The target is the energy transducer TonB from Sphingorhabdus.

Target sequence (residues unprefixed): MAMKPILYTGICAAMLCAAPCSASSAEGSGVASSVEAITADYPVRALREGRQGTVIVQVTVAPDGRPKSCLVSSSSGHADLDRAACTSAMRAGGFPPISAQAGERHYLRKAEFRIEE

Starting antibody Fv (heavy chain H:, light chain L:, each numbered sequentially): VH: EVQLQESGPSLVKPSQTLSLTCSVTGDSRGILIWSWIRKFPGNKLEYMGYITAGGKTEYHPSLKSRISITRDTSKNQHYLQLSSVTTEDTATYYCANFPSDYWGEGTLVTVSA VL: DIVLTQSPATLSVTPGDSVSLSCRASQSVDDDLHWYQQKSHESPRLLIKYASTLLSGIPSRFSGSGSGTDFTLSINSVETEDFGMYFCQQAYKPISTFGGGTKLEIK

This is the structural model for those sequences.
């Protein structure tokens, strides 16, 4: 049974700035390093079983700033870490209201799950 | 293969700080969470909290103001400090991994004037 | 906090009987529920992890079942060495909780 990895494309559109975006990422790491990091709650079972990784999620936000949904853009390879990243990103806030004519917005957030020894 | 041993005083006076040491021997690689658990008279178990290999701690909410769990990786030891003890803290104290397939032998601590 | 309610509090049986011990969680803990045996003057011993996985060295007469909120430890044909306390533990939340225990005693 073949798992189909989702081909990922670098996205700069989540950055709402007037200055030109530098298209510095041909390799995902530049995108990951420019994505706003969040502190996610480490699932205790993942922690005790040693699962680690980095998750990039996309939060869809209504014009009033209410988070509506979350999509895993780059998986850690572990479902529990991916779910925790979305849960934390949805809860973290930081989505200011905008004009209704702008429609929905998409924000990228990065959660890193690392066990330091 | 992994052995845990609690050590510390068996008698502590009210208002003092209870300090216990968990010494770990054997191959403990792969154990990432170290716990303290106590058993009250009457067979009630309470999970007190844990420390991770990276030093992060989580504590039972009822103990949060007076508990500290620390570690010394060079000695392969973990420490429990519980301040301002009362007779209600009389219990057998265990160190363990999580979930706990390795337990120390337990040490009875009596808090009495 | 997640409350685990074990029943019955005491179960009196004759060796050879088959028994079931109940653990009910106040909210779902998925399969992150574990069973321990503790005999007098001993440390607890893990019997079953993740609701149904029997630890190596534990007799096959022990089994576990359930998920979510309702869990059962079963002992098929109780032996004299099985008498003692049995506890369930949820490890779903960072701070775990234990049930109040079931005492398995000789009738």

All structures and binding effects described here are computed, not measured.

## Candidate 1

H:F98→G removes a CDR-H3 ring lying against V44 and R48, L:D32→L removes a salt bridge to R48, and L:Y92→R replaces a residue that grazes V44. The candidate ranks far worse than the starting design, which remains the baseline. No reliable pose emerges, plausibly because R48 loses two partners while another positive charge arrives nearby.

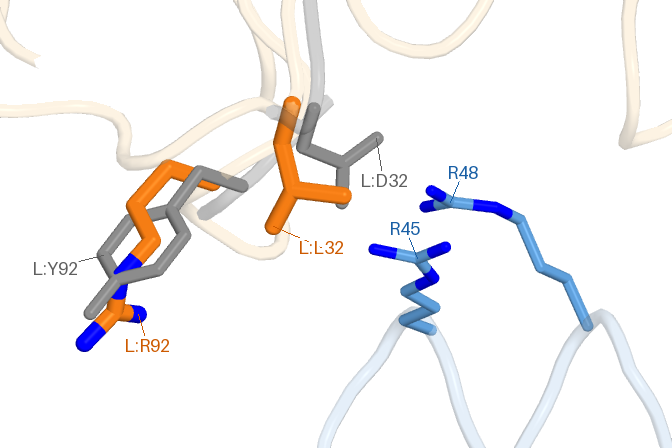
L:D32→L and L:Y92→R near R45 and R48, with old side chains gray, new ones orange and target residues blue. The close-ups each come from a single predicted structure, whose polar contacts are dashed; only those that persist from model to model count as bonds in the text.

## Candidate 2

H:P99→S changes a proline resting on R48, and L:A91→V enlarges a residue whose backbone hydrogen-bonds to it. The modelled interface improves, and this becomes the baseline. L:V91 keeps that bond and adds packing, while H:S99 only brushes R48 and E49. R48 gives up its contacts with H:I33, L:D32 and L:Y50 but gains a hydrogen bond to the H:F98 backbone, and L:D32 now pairs with R45. Either substitution could drive this rearrangement.

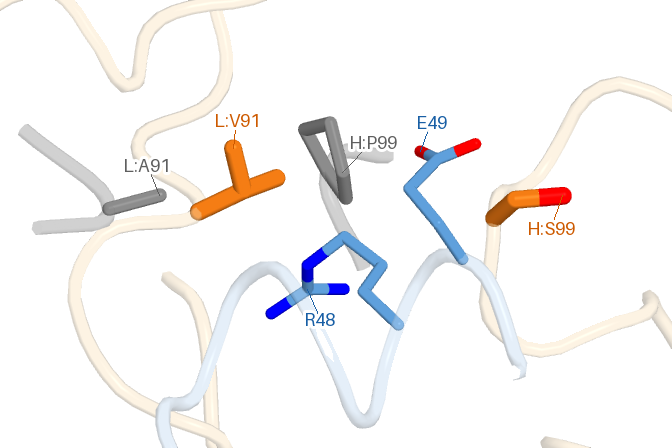
L:A91→V and H:P99→S beside R48 and E49.

## Candidate 3

H:A53→M, L:D31→N and L:Y50→S alter, respectively, a faint contact with I115 and E116, a salt bridge to R45, and a tyrosine that lies against R45 and E49 and hydrogen-bonds to E49. Predicted binding is much worse, with no dependable pose. Losing both a charge and a ring beside R45 is a likely cause.

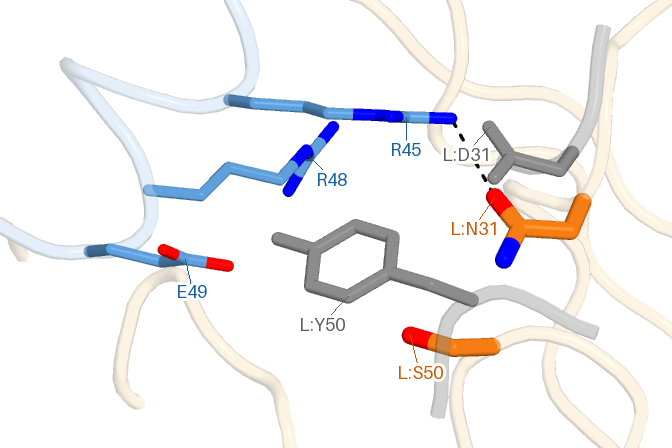
L:Y50→S and L:D31→N with R45, R48 and E49.

## Candidate 4

H:F98→L replaces the ring on L47 and R48, L:D32→E lengthens a partner of R45, and L:Y50→R replaces the tyrosine on R45 and E49. This ranks far below the baseline and finds no convincing placement. An arginine might suit E49, but it would also face the positive R45.

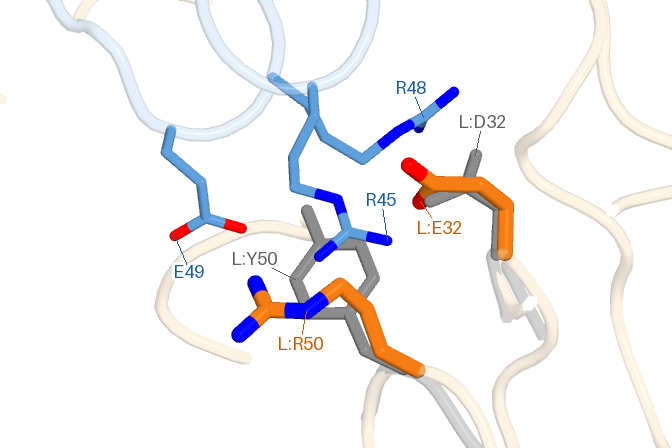
L:Y50→R and L:D32→E near R45, R48 and E49.

## Candidate 5

In CDR-H2, H:G54→H changes a glycine that hydrogen-bonds to I115, backbone to backbone. L:D31→Y accompanies it, removing a salt bridge to R45. The modelled interface deteriorates. The histidine lies along I115 to E117 and bonds to the target backbone, L:Y31 packs and hydrogen-bonds with R45, and L:D30 picks up a salt bridge to R45. These new contacts apparently do not make up for the originals.

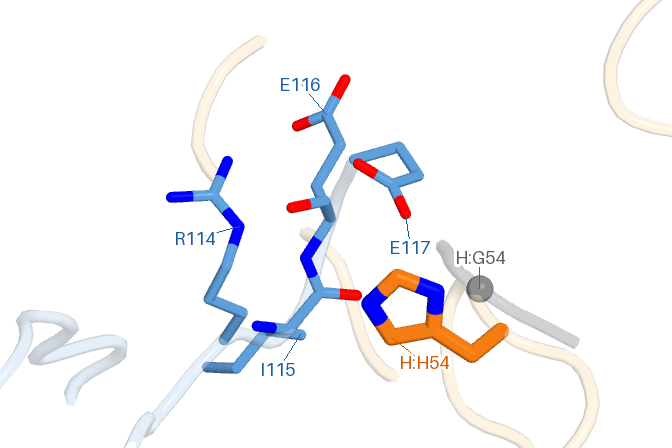
H:G54→H beside target residues R114 to E117.

## Candidate 6

Three substitutions fall in CDR-L3: L:Y92→K, L:K93→T and L:P94→Y. The old tyrosine grazes V44, the lysine's backbone bonds to R48, and the proline sits on V44. The candidate is predicted to bind better and becomes the baseline. L:Y94 covers V44 and L47 and hydrogen-bonds to the Y42 backbone, while L:K92 and L:T93 make only light contact. Positions L:91 and L:93 both lose their backbone bonds to R48. The new tyrosine's reach is a plausible benefit, though it is not tested alone.

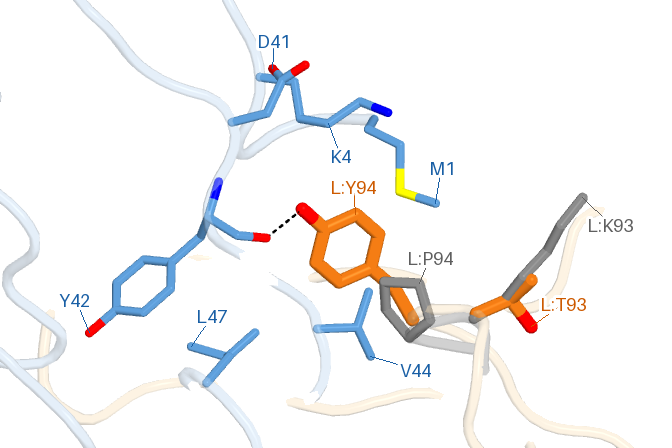
L:P94→Y and L:K93→T near Y42, V44 and L47.

## Candidate 7

H:L32→Y, on its own, replaces a CDR-H1 leucine resting against I115 and E116. It is predicted to be harmful. The tyrosine touches the same two residues, so the contacts leave the drop unexplained.

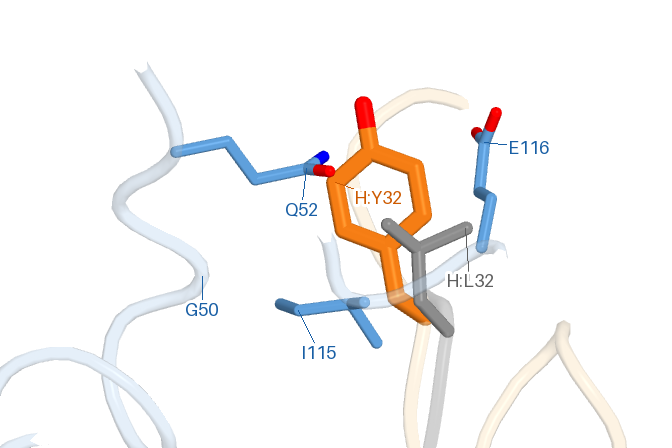
H:L32→Y with I115 and E116.

## Candidate 8

L:V91→A and L:T93→K restore two starting residues, replacing a valine against R48 and a threonine skimming V44 and R48. The pair ranks worse. Alanine still contacts R48, and the lysine regains its backbone bond to it. Less nonpolar surface, or more positive charge near the arginine, may outweigh that bond.

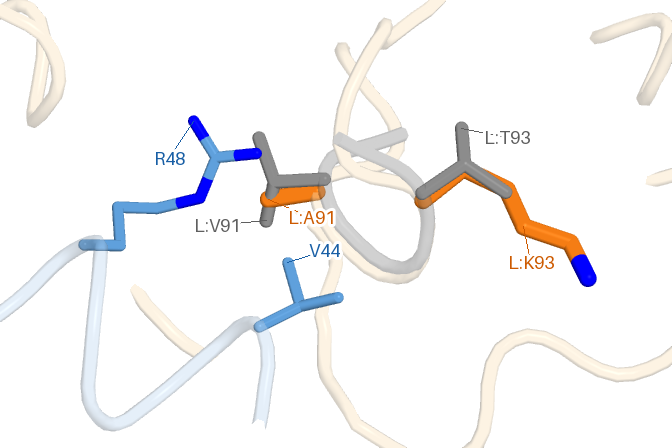
L:V91→A and L:T93→K beside V44 and R48.

## Candidate 9

H:I33→R replaces an isoleucine touching L47 and I115, H:Y50→F trims a tyrosine grazing L47, and H:F98→G removes the ring on L47 and R48. Together they are predicted to destabilize the complex severely. H:F50 settles against L47, but H:G98 scarcely reaches R48, and H:R33 brings its own positive charge close to R48. Repulsion and lost packing probably both contribute.

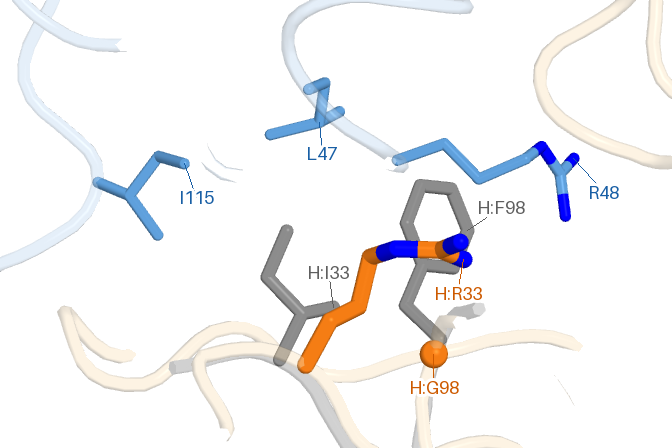
H:I33→R and H:F98→G around L47, R48 and I115.

## Candidate 10

H:G54→F, H:S99→F and L:D32→Y put rings in place of the glycine bonded to I115, the serine brushing R48 and an aspartate paired with R45. The candidate ranks far worse. Without a trustworthy pose, crowding and the lost salt bridge are only possible explanations.

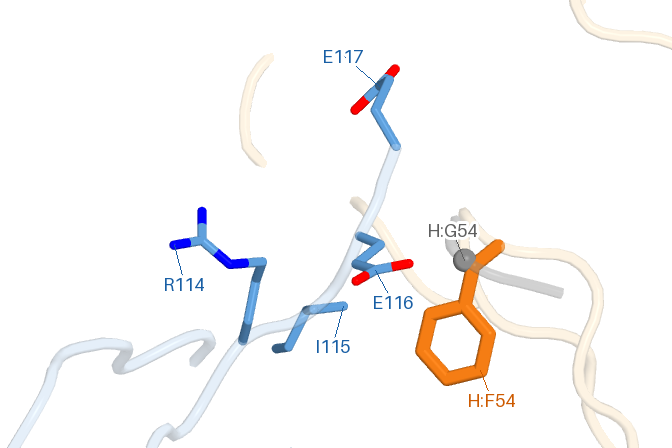
H:G54→F alongside target residues R114 to E117.

## Candidate 11

H:K56→W changes a residue with no persistent target contact, and L:Y50→Q replaces the tyrosine on R45 and E49. The prediction is much worse binding, with no settled pose. Glutamine can hydrogen-bond but lacks a flat ring to lay against R45, which may matter, although the tryptophan could also interfere.

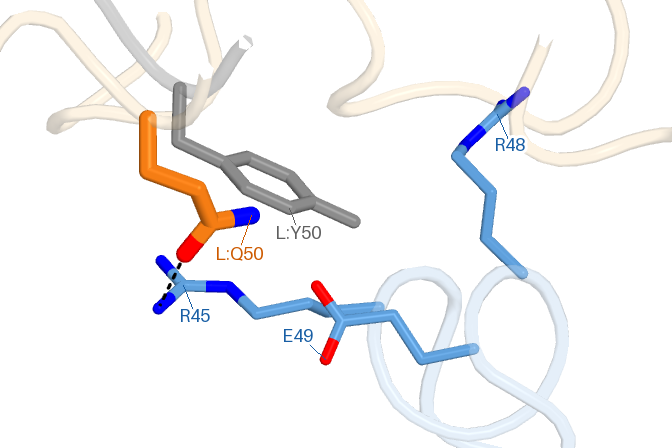
L:Y50→Q with R45, R48 and E49.

## Candidate 12

H:S99→V alters the light contact with R48, L:D32→E extends the acid paired with R45, and L:Y50→P replaces the ring on R45 and E49. These are predicted to be very harmful, and the antibody cannot be placed reliably. Proline offers neither ring face nor hydroxyl, and it may also distort CDR-L2.

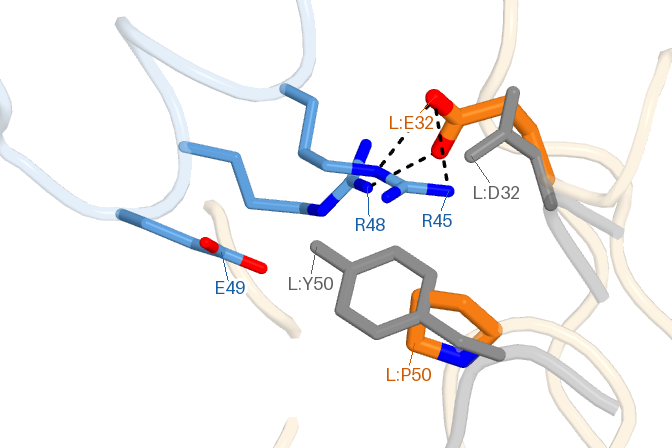
L:Y50→P and L:D32→E near R45, R48 and E49.

## Candidate 13

H:G54→S adds a side chain at the backbone link to I115, L:D32→Y removes a salt bridge to R45, and L:Y50→G strips the tyrosine from R45 and E49. The candidate falls far down the ranking and yields no credible pose. As in candidate 3, R45 loses two partners, a likely cost.

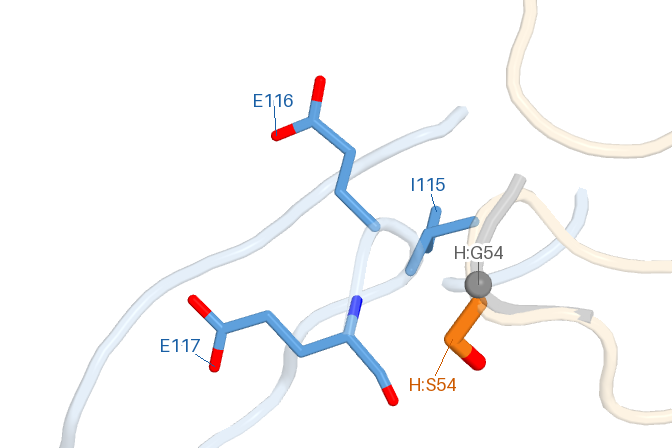
H:G54→S next to I115, E116 and E117.

## Candidate 14

H:S99→D, L:K92→F and L:T93→M change three lightly engaged residues, which brush R48, V44 and both, respectively. The modelled interface deteriorates sharply. H:D99 lies against R48 without forming a salt bridge, and the two larger hydrophobic side chains remain peripheral. Framework residue L:K49 loses its salt bridge to E49, perhaps because the added acid disturbs the local charge pairing.

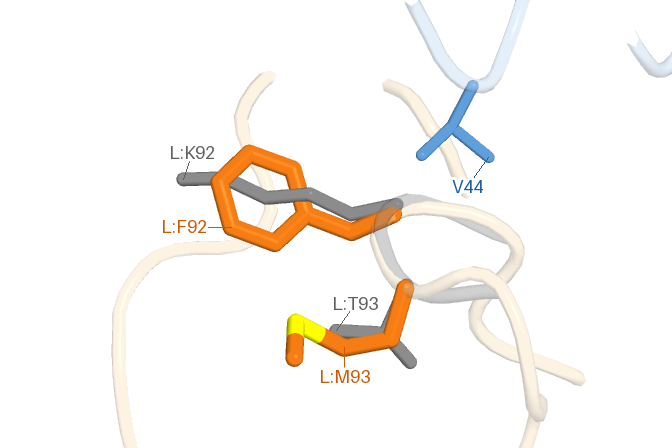
L:T93→M and L:K92→F near V44.

## Candidate 15

H:E58→Y changes a residue with no lasting target contact, L:T93→G removes a light touch on V44 and R48, and L:Y94→L replaces the tyrosine spanning Y42, V44 and L47. The result ranks much worse. H:Y58 stays unengaged and the L:G93 backbone bonds to R48, but L:L94 retains only V44. The tyrosine's lost reach may be responsible, along with heavy-chain contacts that slip from I115 and E116.

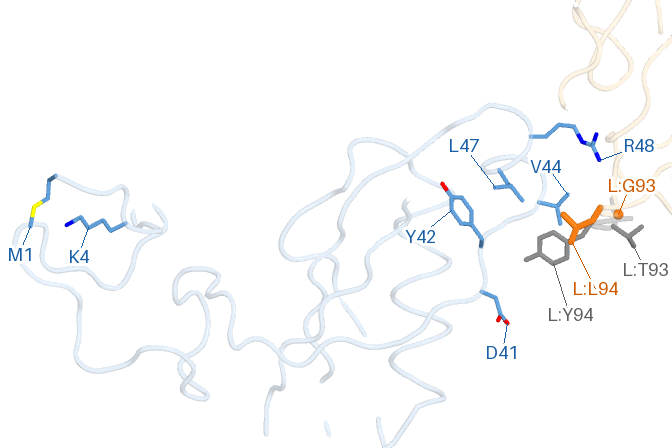
L:Y94→L and L:T93→G with Y42, V44, L47 and R48.

## Candidate 16

H:G54→S changes the glycine bonded to I115, L:V91→A shrinks the valine on R48, and L:Y94→P removes the tyrosine on Y42, V44 and L47. The combination is predicted to bind far worse. Serine keeps the backbone bond and adds another, but alanine only skims V44 and R48, proline reaches just V44, and the L:K49 salt bridge disappears. The light-chain losses seem the likelier cause.

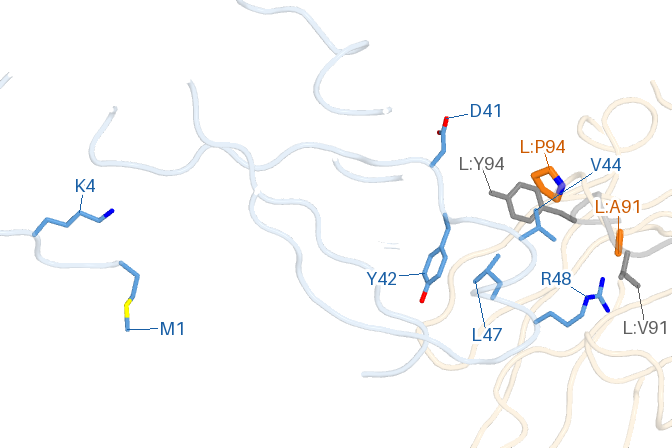
L:Y94→P and L:V91→A with Y42, V44, L47 and R48.

## Candidate 17

H:F98→Y adds only a hydroxyl to the ring that rests on L47 and R48, at a position whose backbone bonds to R48. It is predicted to stabilize the complex and is kept. The tyrosine makes the same contacts, so they do not reveal why it helps.

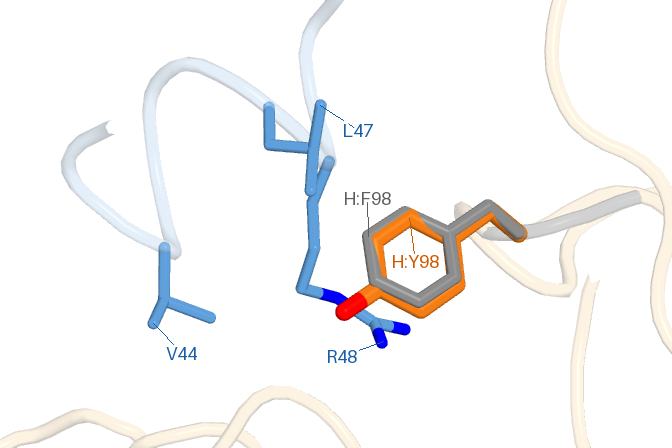
H:F98→Y beside V44, L47 and R48.

## What the target wants

The best design is candidate 17, carrying H:F98→Y, H:P99→S, L:A91→V, L:Y92→K, L:K93→T and L:P94→Y. It ranks far above the start, with moderate confidence in its modelled interface.

Final sequence: VH: EVQLQESGPSLVKPSQTLSLTCSVTGDSRGILIWSWIRKFPGNKLEYMGYITAGGKTEYHPSLKSRISITRDTSKNQHYLQLSSVTTEDTATYYCANYSSDYWGEGTLVTVSA VL: DIVLTQSPATLSVTPGDSVSLSCRASQSVDDDLHWYQQKSHESPRLLIKYASTLLSGIPSRFSGSGSGTDFTLSINSVETEDFGMYFCQQVKTYISTFGGGTKLEIK

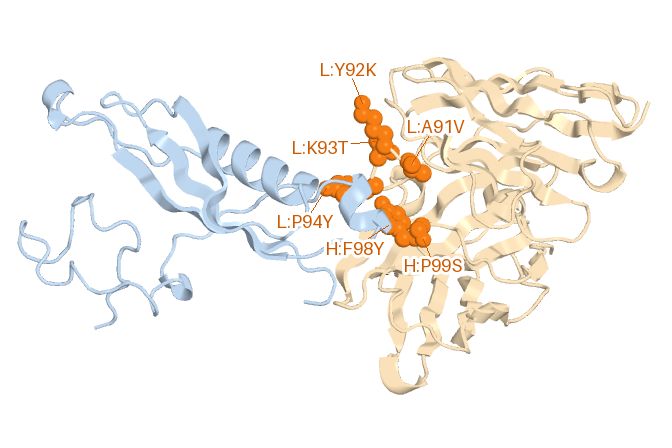
The final complex, with the target pale blue, the binder pale orange and side chains that differ from the start as orange spheres.

The predictions favor three tyrosines around the target's helical stretch from V44 to E49. H:Y98 covers L47 and R48, L:Y50 lies on R45 and bonds to E49, and L:Y94 covers V44 and L47 while reaching the Y42 backbone. Complementary charges support them, with L:D31 and L:D32 at R45 and L:K49 at E49. Aliphatic side chains supply further packing: L:V91 on R48, H:I33 on L47 and I115, and H:L32 on I115 and E116. Beside them, H:G54 pairs with the I115 backbone.

The predictions argue against removing those rings or aspartates, adding positive charge beside R48, or enlarging H:L32, H:G54 or H:S99. Only the leucine at H:32 and the tyrosine at H:98 are backed by single substitutions; the other preferences are inferred from contacts and combined changes.